# Shaping a minibinder against a bacterial DUF3850 protein

The binder covered a mostly helical surface of a bacterial DUF3850 domain-containing protein. Leucines and isoleucines lined the helices, beside a patch of aromatic rings, and the site extended to the N-terminal loop and a short stretch of strand. The binder itself had 66 residues in three helices.

Target sequence: MPYLTNKEVQIISFLIKDGIKAFDFRGGFSDCWFTEKESNELANKIEKLSDVILERDRDEFWYENEDNDRIHHLKILPEYFEAVVSGNKCFEIRKNDRGYKVGDILRLNEYEDGKYTGNFHVAEITYITDYAQQDGYVVLGIK

Starting binder: PMSRREIERMISQIVDKIAKRAGMSERTVELIKAAIERVMEHLTRKELGMLLFLLSVLGFRLRRRQ

Predicted complex (target, then binder):
Amino acid sequence: MPYLTNKEVQIISFLIKDGIKAFDFRGGFSDCWFTEKESNELANKIEKLSDVILERDRDEFWYENEDNDRIHHLKILPEYFEAVVSGNKCFEIRKNDRGYKVGDILRLNEYEDGKYTGNFHVAEITYITDYAQQDGYVVLGIK
Amino acid sequence: PMSRREIERMISQIVDKIAKRAGMSERTVELIKAAIERVMEHLTRKELGMLLFLLSVLGFRLRRRQ
């Protein structure tokens, strides 16, 4: 059996919470065979099943000690979001304020006019360089 | 009506699909699938159905942009 970390359980909890948001955004719970309350209870149950020590921040994903499985929550404007989703843009230029590493996961949240739209895209960092960048900035190759 | 085991297989399949579409490494996909199997051991049949449905909604949203 592969070695499990808190990061894997966090990703599952993250996927469930995103599914709830996506369904709620469409008003789907009004005619659903289960309620939004029941969905939140499920997400909480799964979160409690993880044997994790977490740094909790409402604006950030939970962290682990394994460097290659970290998840970074980033905002992205709709124009750039579409370019990434379409495959035309395979990189992100960001201030390296989080110690990005190859193998880390980006959750790119579409954000417009001070609000999250509810759309997101998950990508893996495959390459990092600071070539020709301002100090403190990196180019993240993503797929 | 689907059996519990059938629901569990579908959840594992859709998690695999979501993770691969997200570009996660083969190792990361393997670990996430192992984790979901451990989580599912603690869920009721209704909770498994809810999990499958919510992950399917997420998977459908990701495909809509194509």

All structures here were computed, and every ranking reflects predicted binding, with nothing measured.

At the start, the binder's second helix lay against target E8, I11, I12 and I46. Its third helix covered target L15, I16 and L42, along with the aromatic F23, W33 and F34.

## 1. A22K

With A22K, the candidate ranked far better than the start. The alanine, in the binder's first helix, had only grazed target K143, whereas the lysine rested against target L15. Binder T28 also gained a hydrogen bond to target E124. Lysine carries a long hydrocarbon stem beneath its charge, which probably covered nonpolar surface that alanine could not reach. This candidate became the running best.

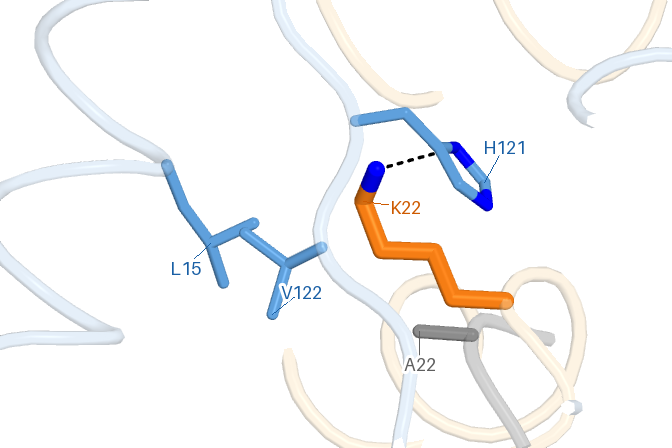
A22K beside target L15, H121 and V122, with the old side chain gray, the new one orange and target residues blue. Throughout, dashed lines are the polar contacts of just the one model drawn; the discussion ignores those that don't recur across predictions.

## 2. M24F/I32L/F53A/V57A

Adding M24F/I32L/F53A/V57A gave a better ranking. In the loop after the first helix, methionine had made only glancing contacts, but phenylalanine settled against target I11 and the strand residues V122, A123 and E124. Binder L32 kept target I11 and added E8. In the third helix, A53 retained target F34 but gave up F23, which binder L54 now reached, and A57 kept valine's partners.

A rigid ring fitting between helix and strand is an appealing explanation, although this candidate did not separate the swaps. All four joined A22K in the running best.

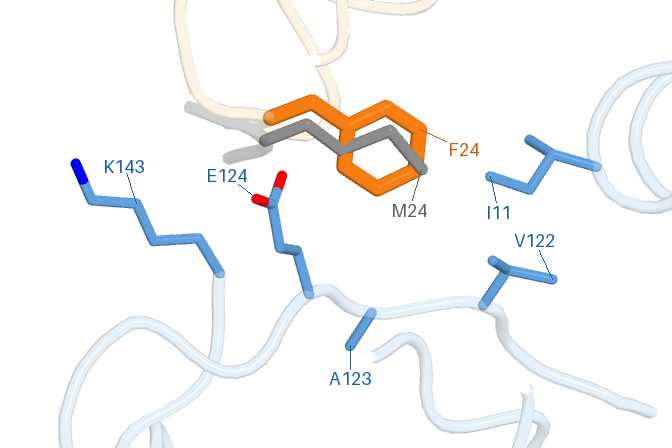
M24F among target I11, V122, A123, E124 and K143.

## 3. I18L/L43K/E47L/F60L

The I18L/L43K/E47L/F60L candidate ranked far worse than the running best. It could not be placed reliably on the target, leaving only the old contacts as clues. Binder L43 had leaned on target K45 and I46, and binder E47 had formed a salt bridge with that same lysine. Removing the acid while adding a positive charge nearby may have turned attraction into repulsion.

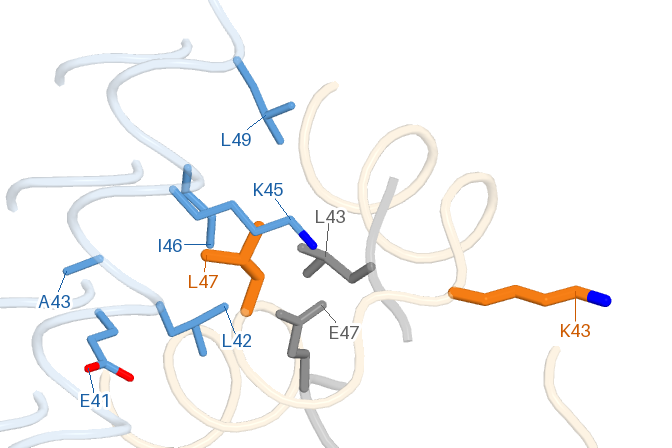
E47L and L43K laid onto the earlier pose, near target L42, K45 and I46.

## 4. F24Y/V29T/L31E/A57K

Next came F24Y/V29T/L31E/A57K, which ranked far worse. The tyrosine met target F120 instead of the helix and strand residues held by phenylalanine, and binder S25 lost its backbone hydrogen bond to target E124. Binder E31 exchanged leucine's packing near the target's N terminus for a salt bridge to target K7. Other salt bridges appeared too, but apparently could not repay the disturbed packing.

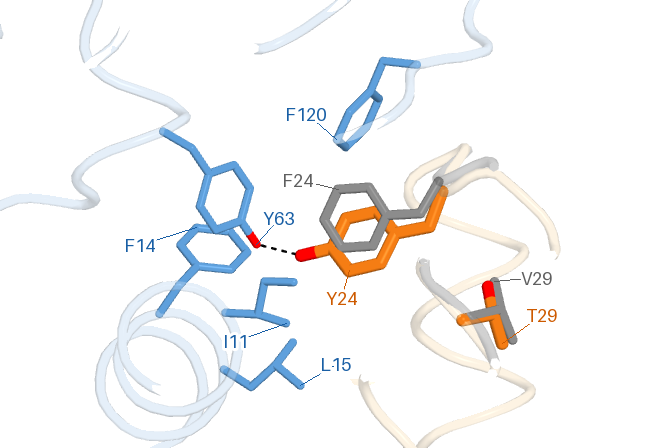
F24Y and V29T near target I11, F14, L15 and F120, with the old binder laid onto the new pose.

## 5. G23Q/S25Y/L43E/A53Y

Together, G23Q/S25Y/L43E/A53Y ranked far worse, and no dependable complex emerged. Binder S25 had hydrogen-bonded to target E124, an arrangement a bulky tyrosine might disrupt. Position 43 again received a charge beside target I46, this time a negative one. That hinted at a preference for a nonpolar side chain, though other swaps accompanied both charges.

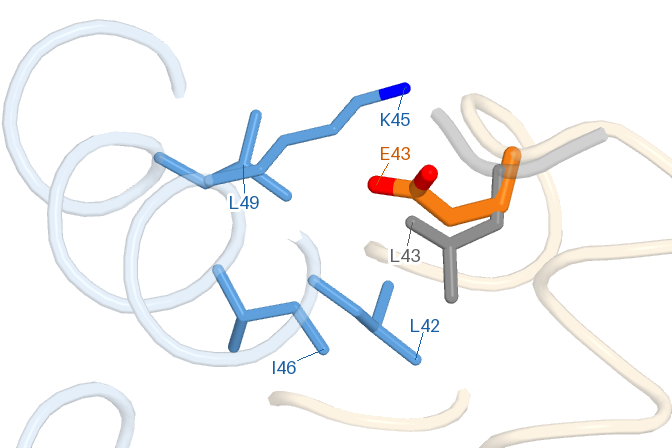
L43E laid onto the earlier pose, with target L42, K45, I46 and L49.

## 6. L31V/A34D/E41P/M50S

The ranking was far worse with L31V/A34D/E41P/M50S. Binder M50 had stretched across target W33, F34, E38 and L42, while serine reached only F34. In the second helix, V31 and D34 let go of target P2, and P41 gave up a salt bridge to target R56. Lost packing in both helices was a likely cost, and proline may also have distorted the backbone.

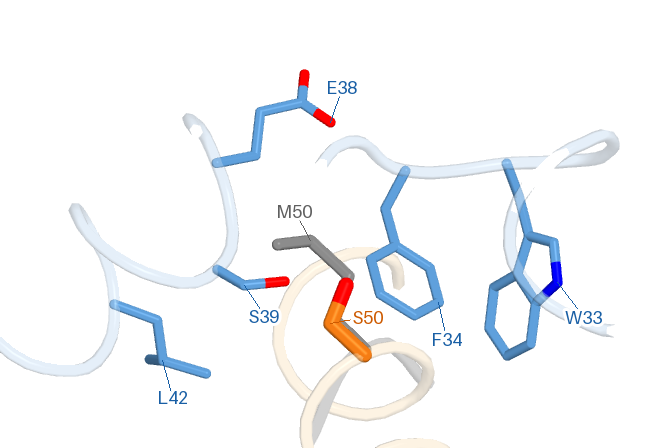
M50S with target W33, F34, E38, S39 and L42.

## 7. V39N

On its own, V39N ranked worse. The valine, in the second helix, had sat against target I46; asparagine merely brushed that residue and its neighbours. Binder H42 also lost its backbone hydrogen bond to target K45. An amide needs polar partners to make up for the water it sheds, and this largely hydrocarbon patch probably offered too few.

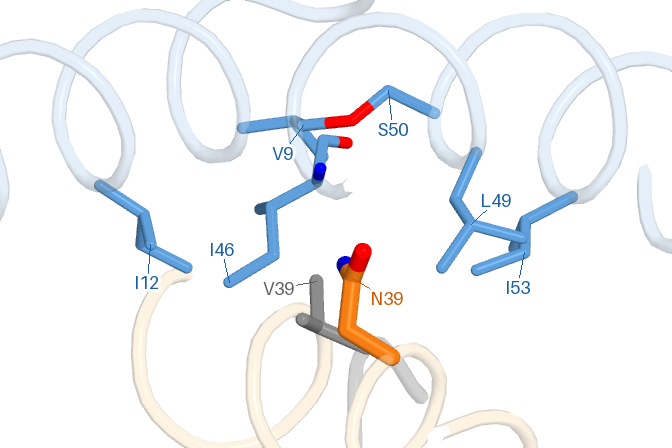
V39N among target V9, I12, I46, L49, S50 and I53.

## 8. R65K

R65K left the ranking about the same. Near the binder's C terminus, arginine had donated a hydrogen bond to the backbone of target V85, which lysine scarcely reached. That peripheral bond seemed to be worth little, and the running best kept its arginine.

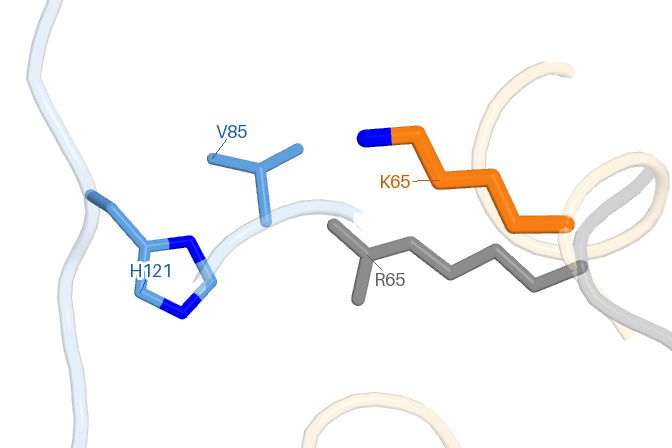
R65K near target V85 and H121.

## 9. E47I/L51M/L54T/L55Y

The candidate carrying E47I/L51M/L54T/L55Y ranked far worse. Its position on the target was uncertain, but the swaps had rewritten much of the third helix's contact face. Binder L54 had nestled among target G19, I20, F23, F34 and S39, while binder L51 and L55 shared target I16. Threonine would probably underfill the first site, and tyrosine might crowd the second. The acid that had paired with target K45 was gone as well.

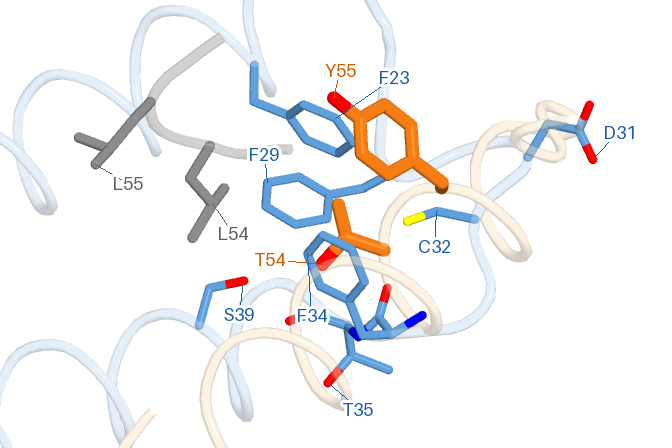
L54T and L55Y laid onto the earlier pose, with target F23, F29, F34 and S39.

## 10. K22I/M50L/L54I/A57L

K22I/M50L/L54I/A57L ranked far worse and yielded no trustworthy pose. Every new side chain was hydrophobic, so greasiness alone was evidently insufficient. Leucine lacks methionine's reach, isoleucine branches closer to the backbone than leucine, and position 57 gained bulk against target A22 and F23. Any of these could have spoiled the fit, as could losing binder K22.

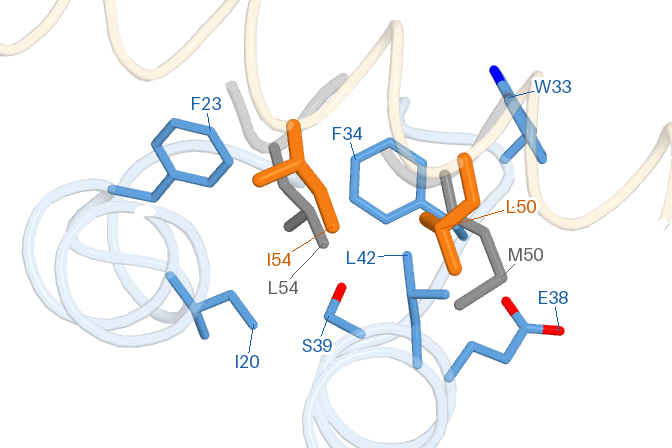
L54I and M50L with target I20, F23, W33, F34 and L42.

## 11. F60Q

With F60Q, the candidate ranked about level with the running best. The ring, late in the third helix, had lain against target R26, and glutamine hydrogen-bonded to the same arginine. Binder R38 also picked up target L4. One kind of contact may have substituted for another, or the position may have mattered little. The swap was not kept.

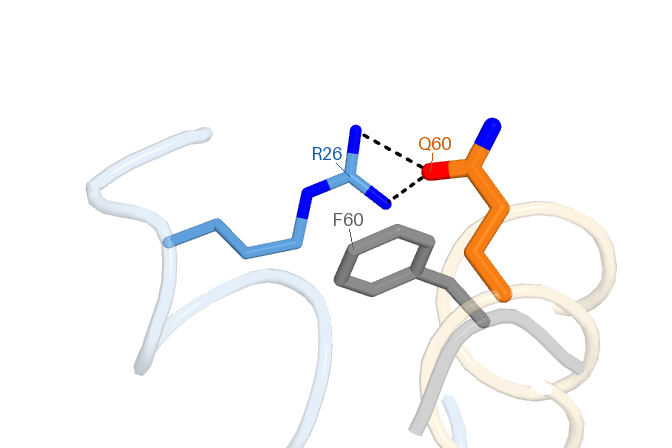
F60Q beside target R26.

## 12. G49M

G49M made no appreciable difference to the ranking. Glycine in the third helix had hardly touched target W33, and methionine made proper contact with its ring. Perhaps the added burial only offset the cost of restraining a flexible side chain; the contacts alone did not explain it. The running best retained glycine.

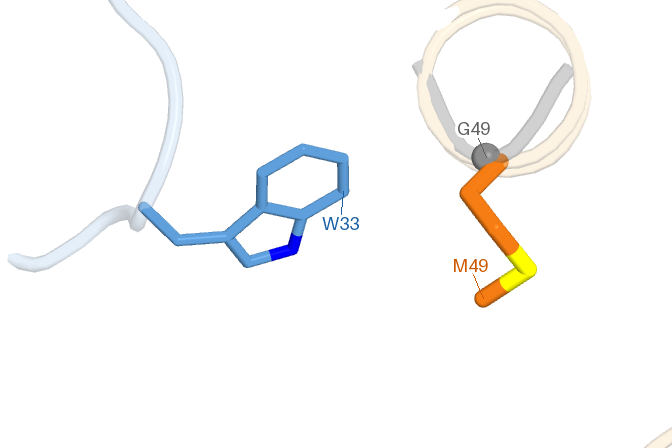
G49M beside target W33.

## 13. L32Y

The single swap L32Y ranked worse. Leucine in the second helix had fitted against target E8 and I11, whereas tyrosine lay against I11 and L15. Some new contacts formed, but binder K22 lost target L15, binder F24 lost target V122, and binder L31 lost target P2. The larger ring appeared to make room for itself at its neighbours' expense.

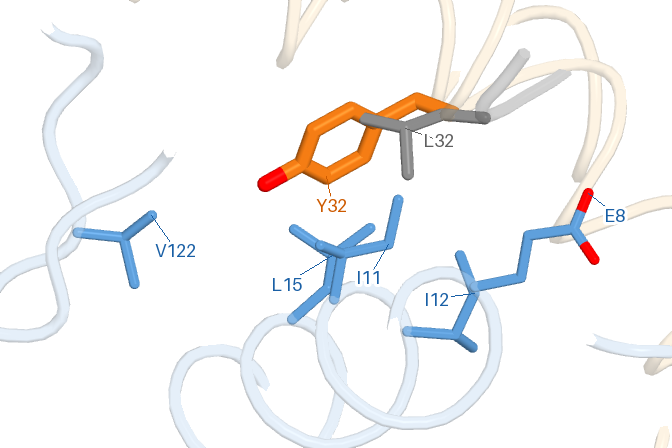
L32Y among target E8, I11, I12, L15 and V122.

## 14. K22R/L31Y/L51F/A57D

Combining K22R/L31Y/L51F/A57D produced a far worse ranking, which the contacts did not readily explain. Binder Y31 hydrogen-bonded to the backbone of target P2, F51 added target I46, and D57 formed a salt bridge with target R26. Against that, position 22 moved from target L15 to F14, and binder L55 lost target I16. Placing an acid against target F23 may also have carried a desolvation cost.

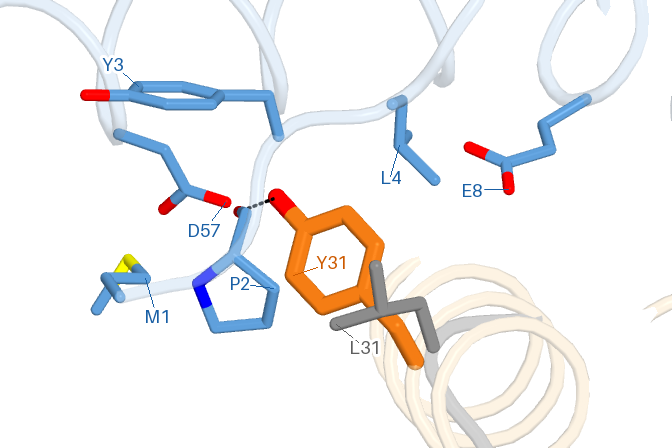
L31Y near target P2, Y3, L4 and E8, with the old binder laid onto the new pose.

## 15. F24A

F24A alone ranked far worse. Alanine held none of the ring's contacts with target I11, V122, A123 and E124. The losses spread, too: binder I18 and K22 came away from target L15, and binder S25 lost a hydrogen bond to target E124. This swap isolated the phenylalanine's importance, and suggested that it anchored both the loop and the end of the first helix.

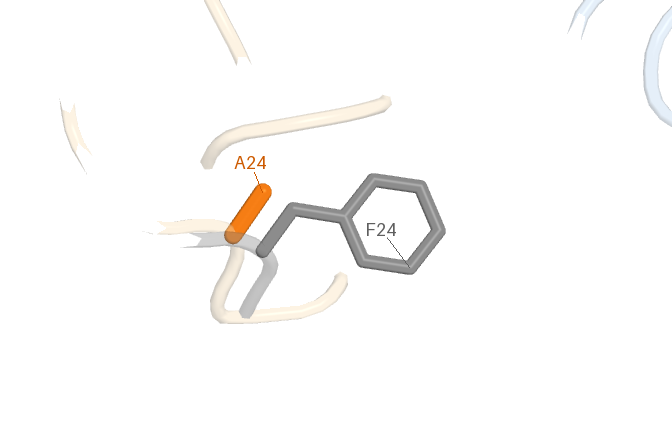
F24A with the old binder laid onto the new pose and no target residue close enough to draw.

## 16. K22R/F24L/M50Y/A57G

With K22R/F24L/M50Y/A57G, the candidate ranked far worse, and its placement was unresolved. Leucine removed the loop's aromatic ring, while a rigid tyrosine replaced the methionine that had threaded among target W33, F34, E38 and L42. Glycine could also have loosened the third helix. Their shares of the loss could not be separated.

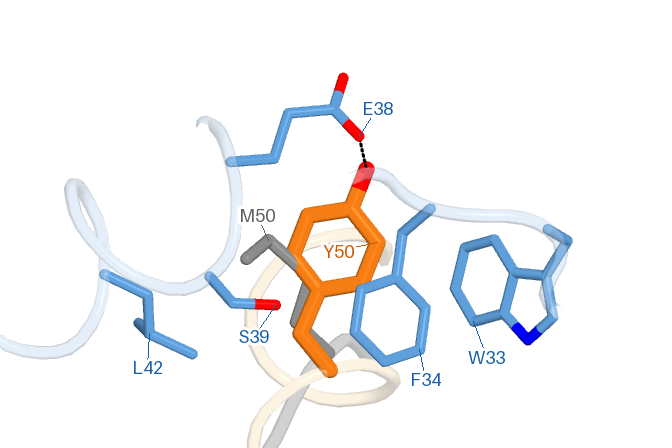
M50Y with target W33, F34, E38, S39 and L42.

## 17. I18V/S25Y/L32F/L54R

The swaps I18V/S25Y/L32F/L54R ranked far worse, without a credible model of the complex. Arginine at binder position 54 would have brought a charge into the nonpolar site around target I20, F23 and F34, making it a natural suspect. A ring at binder position 32 might also have crowded its neighbours, as tyrosine seemed to.

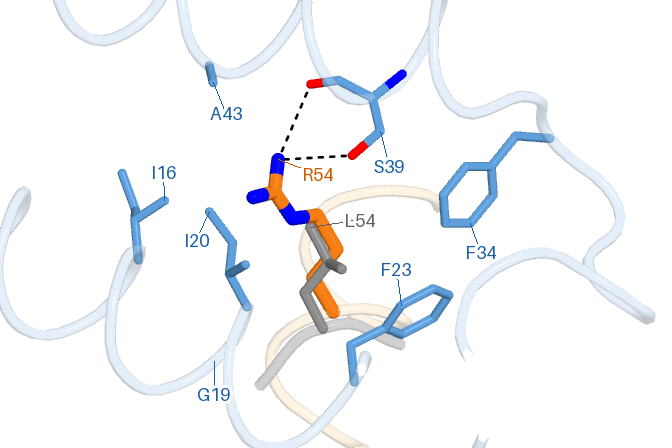
L54R among target I16, G19, I20, F23 and F34.

## 18. K46D

K46D ranked about the same as the running best. At the start of the third helix, lysine had touched target W33 and formed a salt bridge with target E38. Aspartate kept only the tryptophan contact, and binder F24 lost target V122. Tolerance of a charge reversal suggested that the bridge contributed little, as is common where water competes for the charges. The swap was not carried forward.

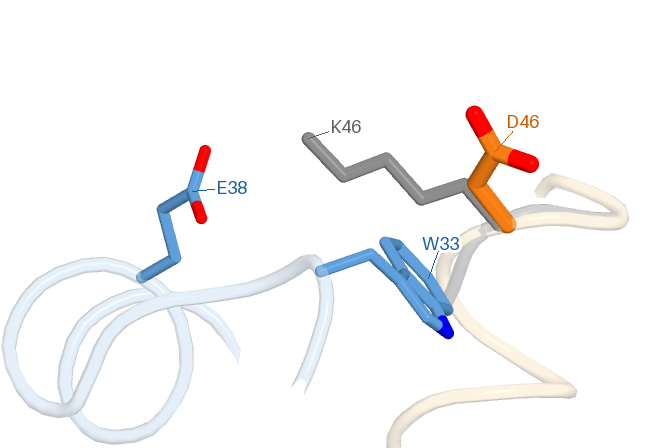
K46D beside target W33 and E38.

## The final design and what the target wants

The best design overall was candidate 2, carrying A22K/M24F/I32L/F53A/V57A. It ranked far better than the start, and its interface was predicted with confidence.

Final binder: PMSRREIERMISQIVDKIAKRKGFSERTVELLKAAIERVMEHLTRKELGMLLALLSALGFRLRRRQ

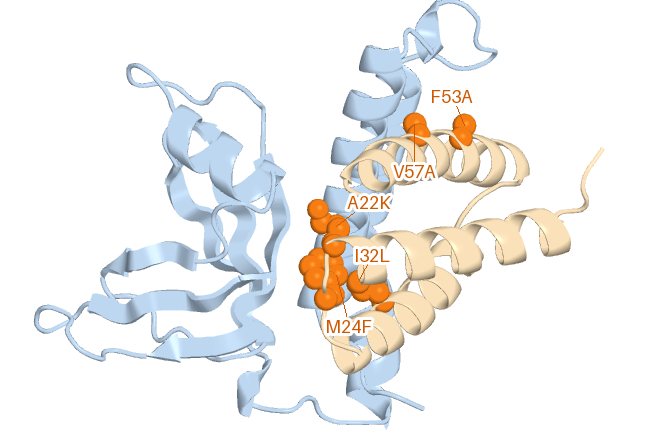
The whole final complex, with the target pale blue, the binder pale orange and side chains that differ from the start as orange spheres.

The predictions favored closely fitted nonpolar packing. Single swaps gave the clearest evidence, supporting phenylalanine at binder position 24 between target I11 and the strand, and lysine's long stem at 22 against target L15. They also favored leucine over tyrosine at 32, and valine over asparagine at 39, facing target I46.

Combined swaps suggested, less directly, keeping binder L31 at the target's N terminus, M50 and L54 in the aromatic patch, and leucines at 43, 51 and 55 along the helices. The same caution applied to binder S25 and E47, the polar partners of target E124 and K45. Binder positions 46, 49, 60 and 65 each tolerated a swap without improving.

The changes to avoid, by these predictions, were shrinking the loop's anchor, crowding its neighbours, and putting polar or charged groups on the nonpolar contact face. Extra salt bridges did not rescue candidates whose packing had been disturbed.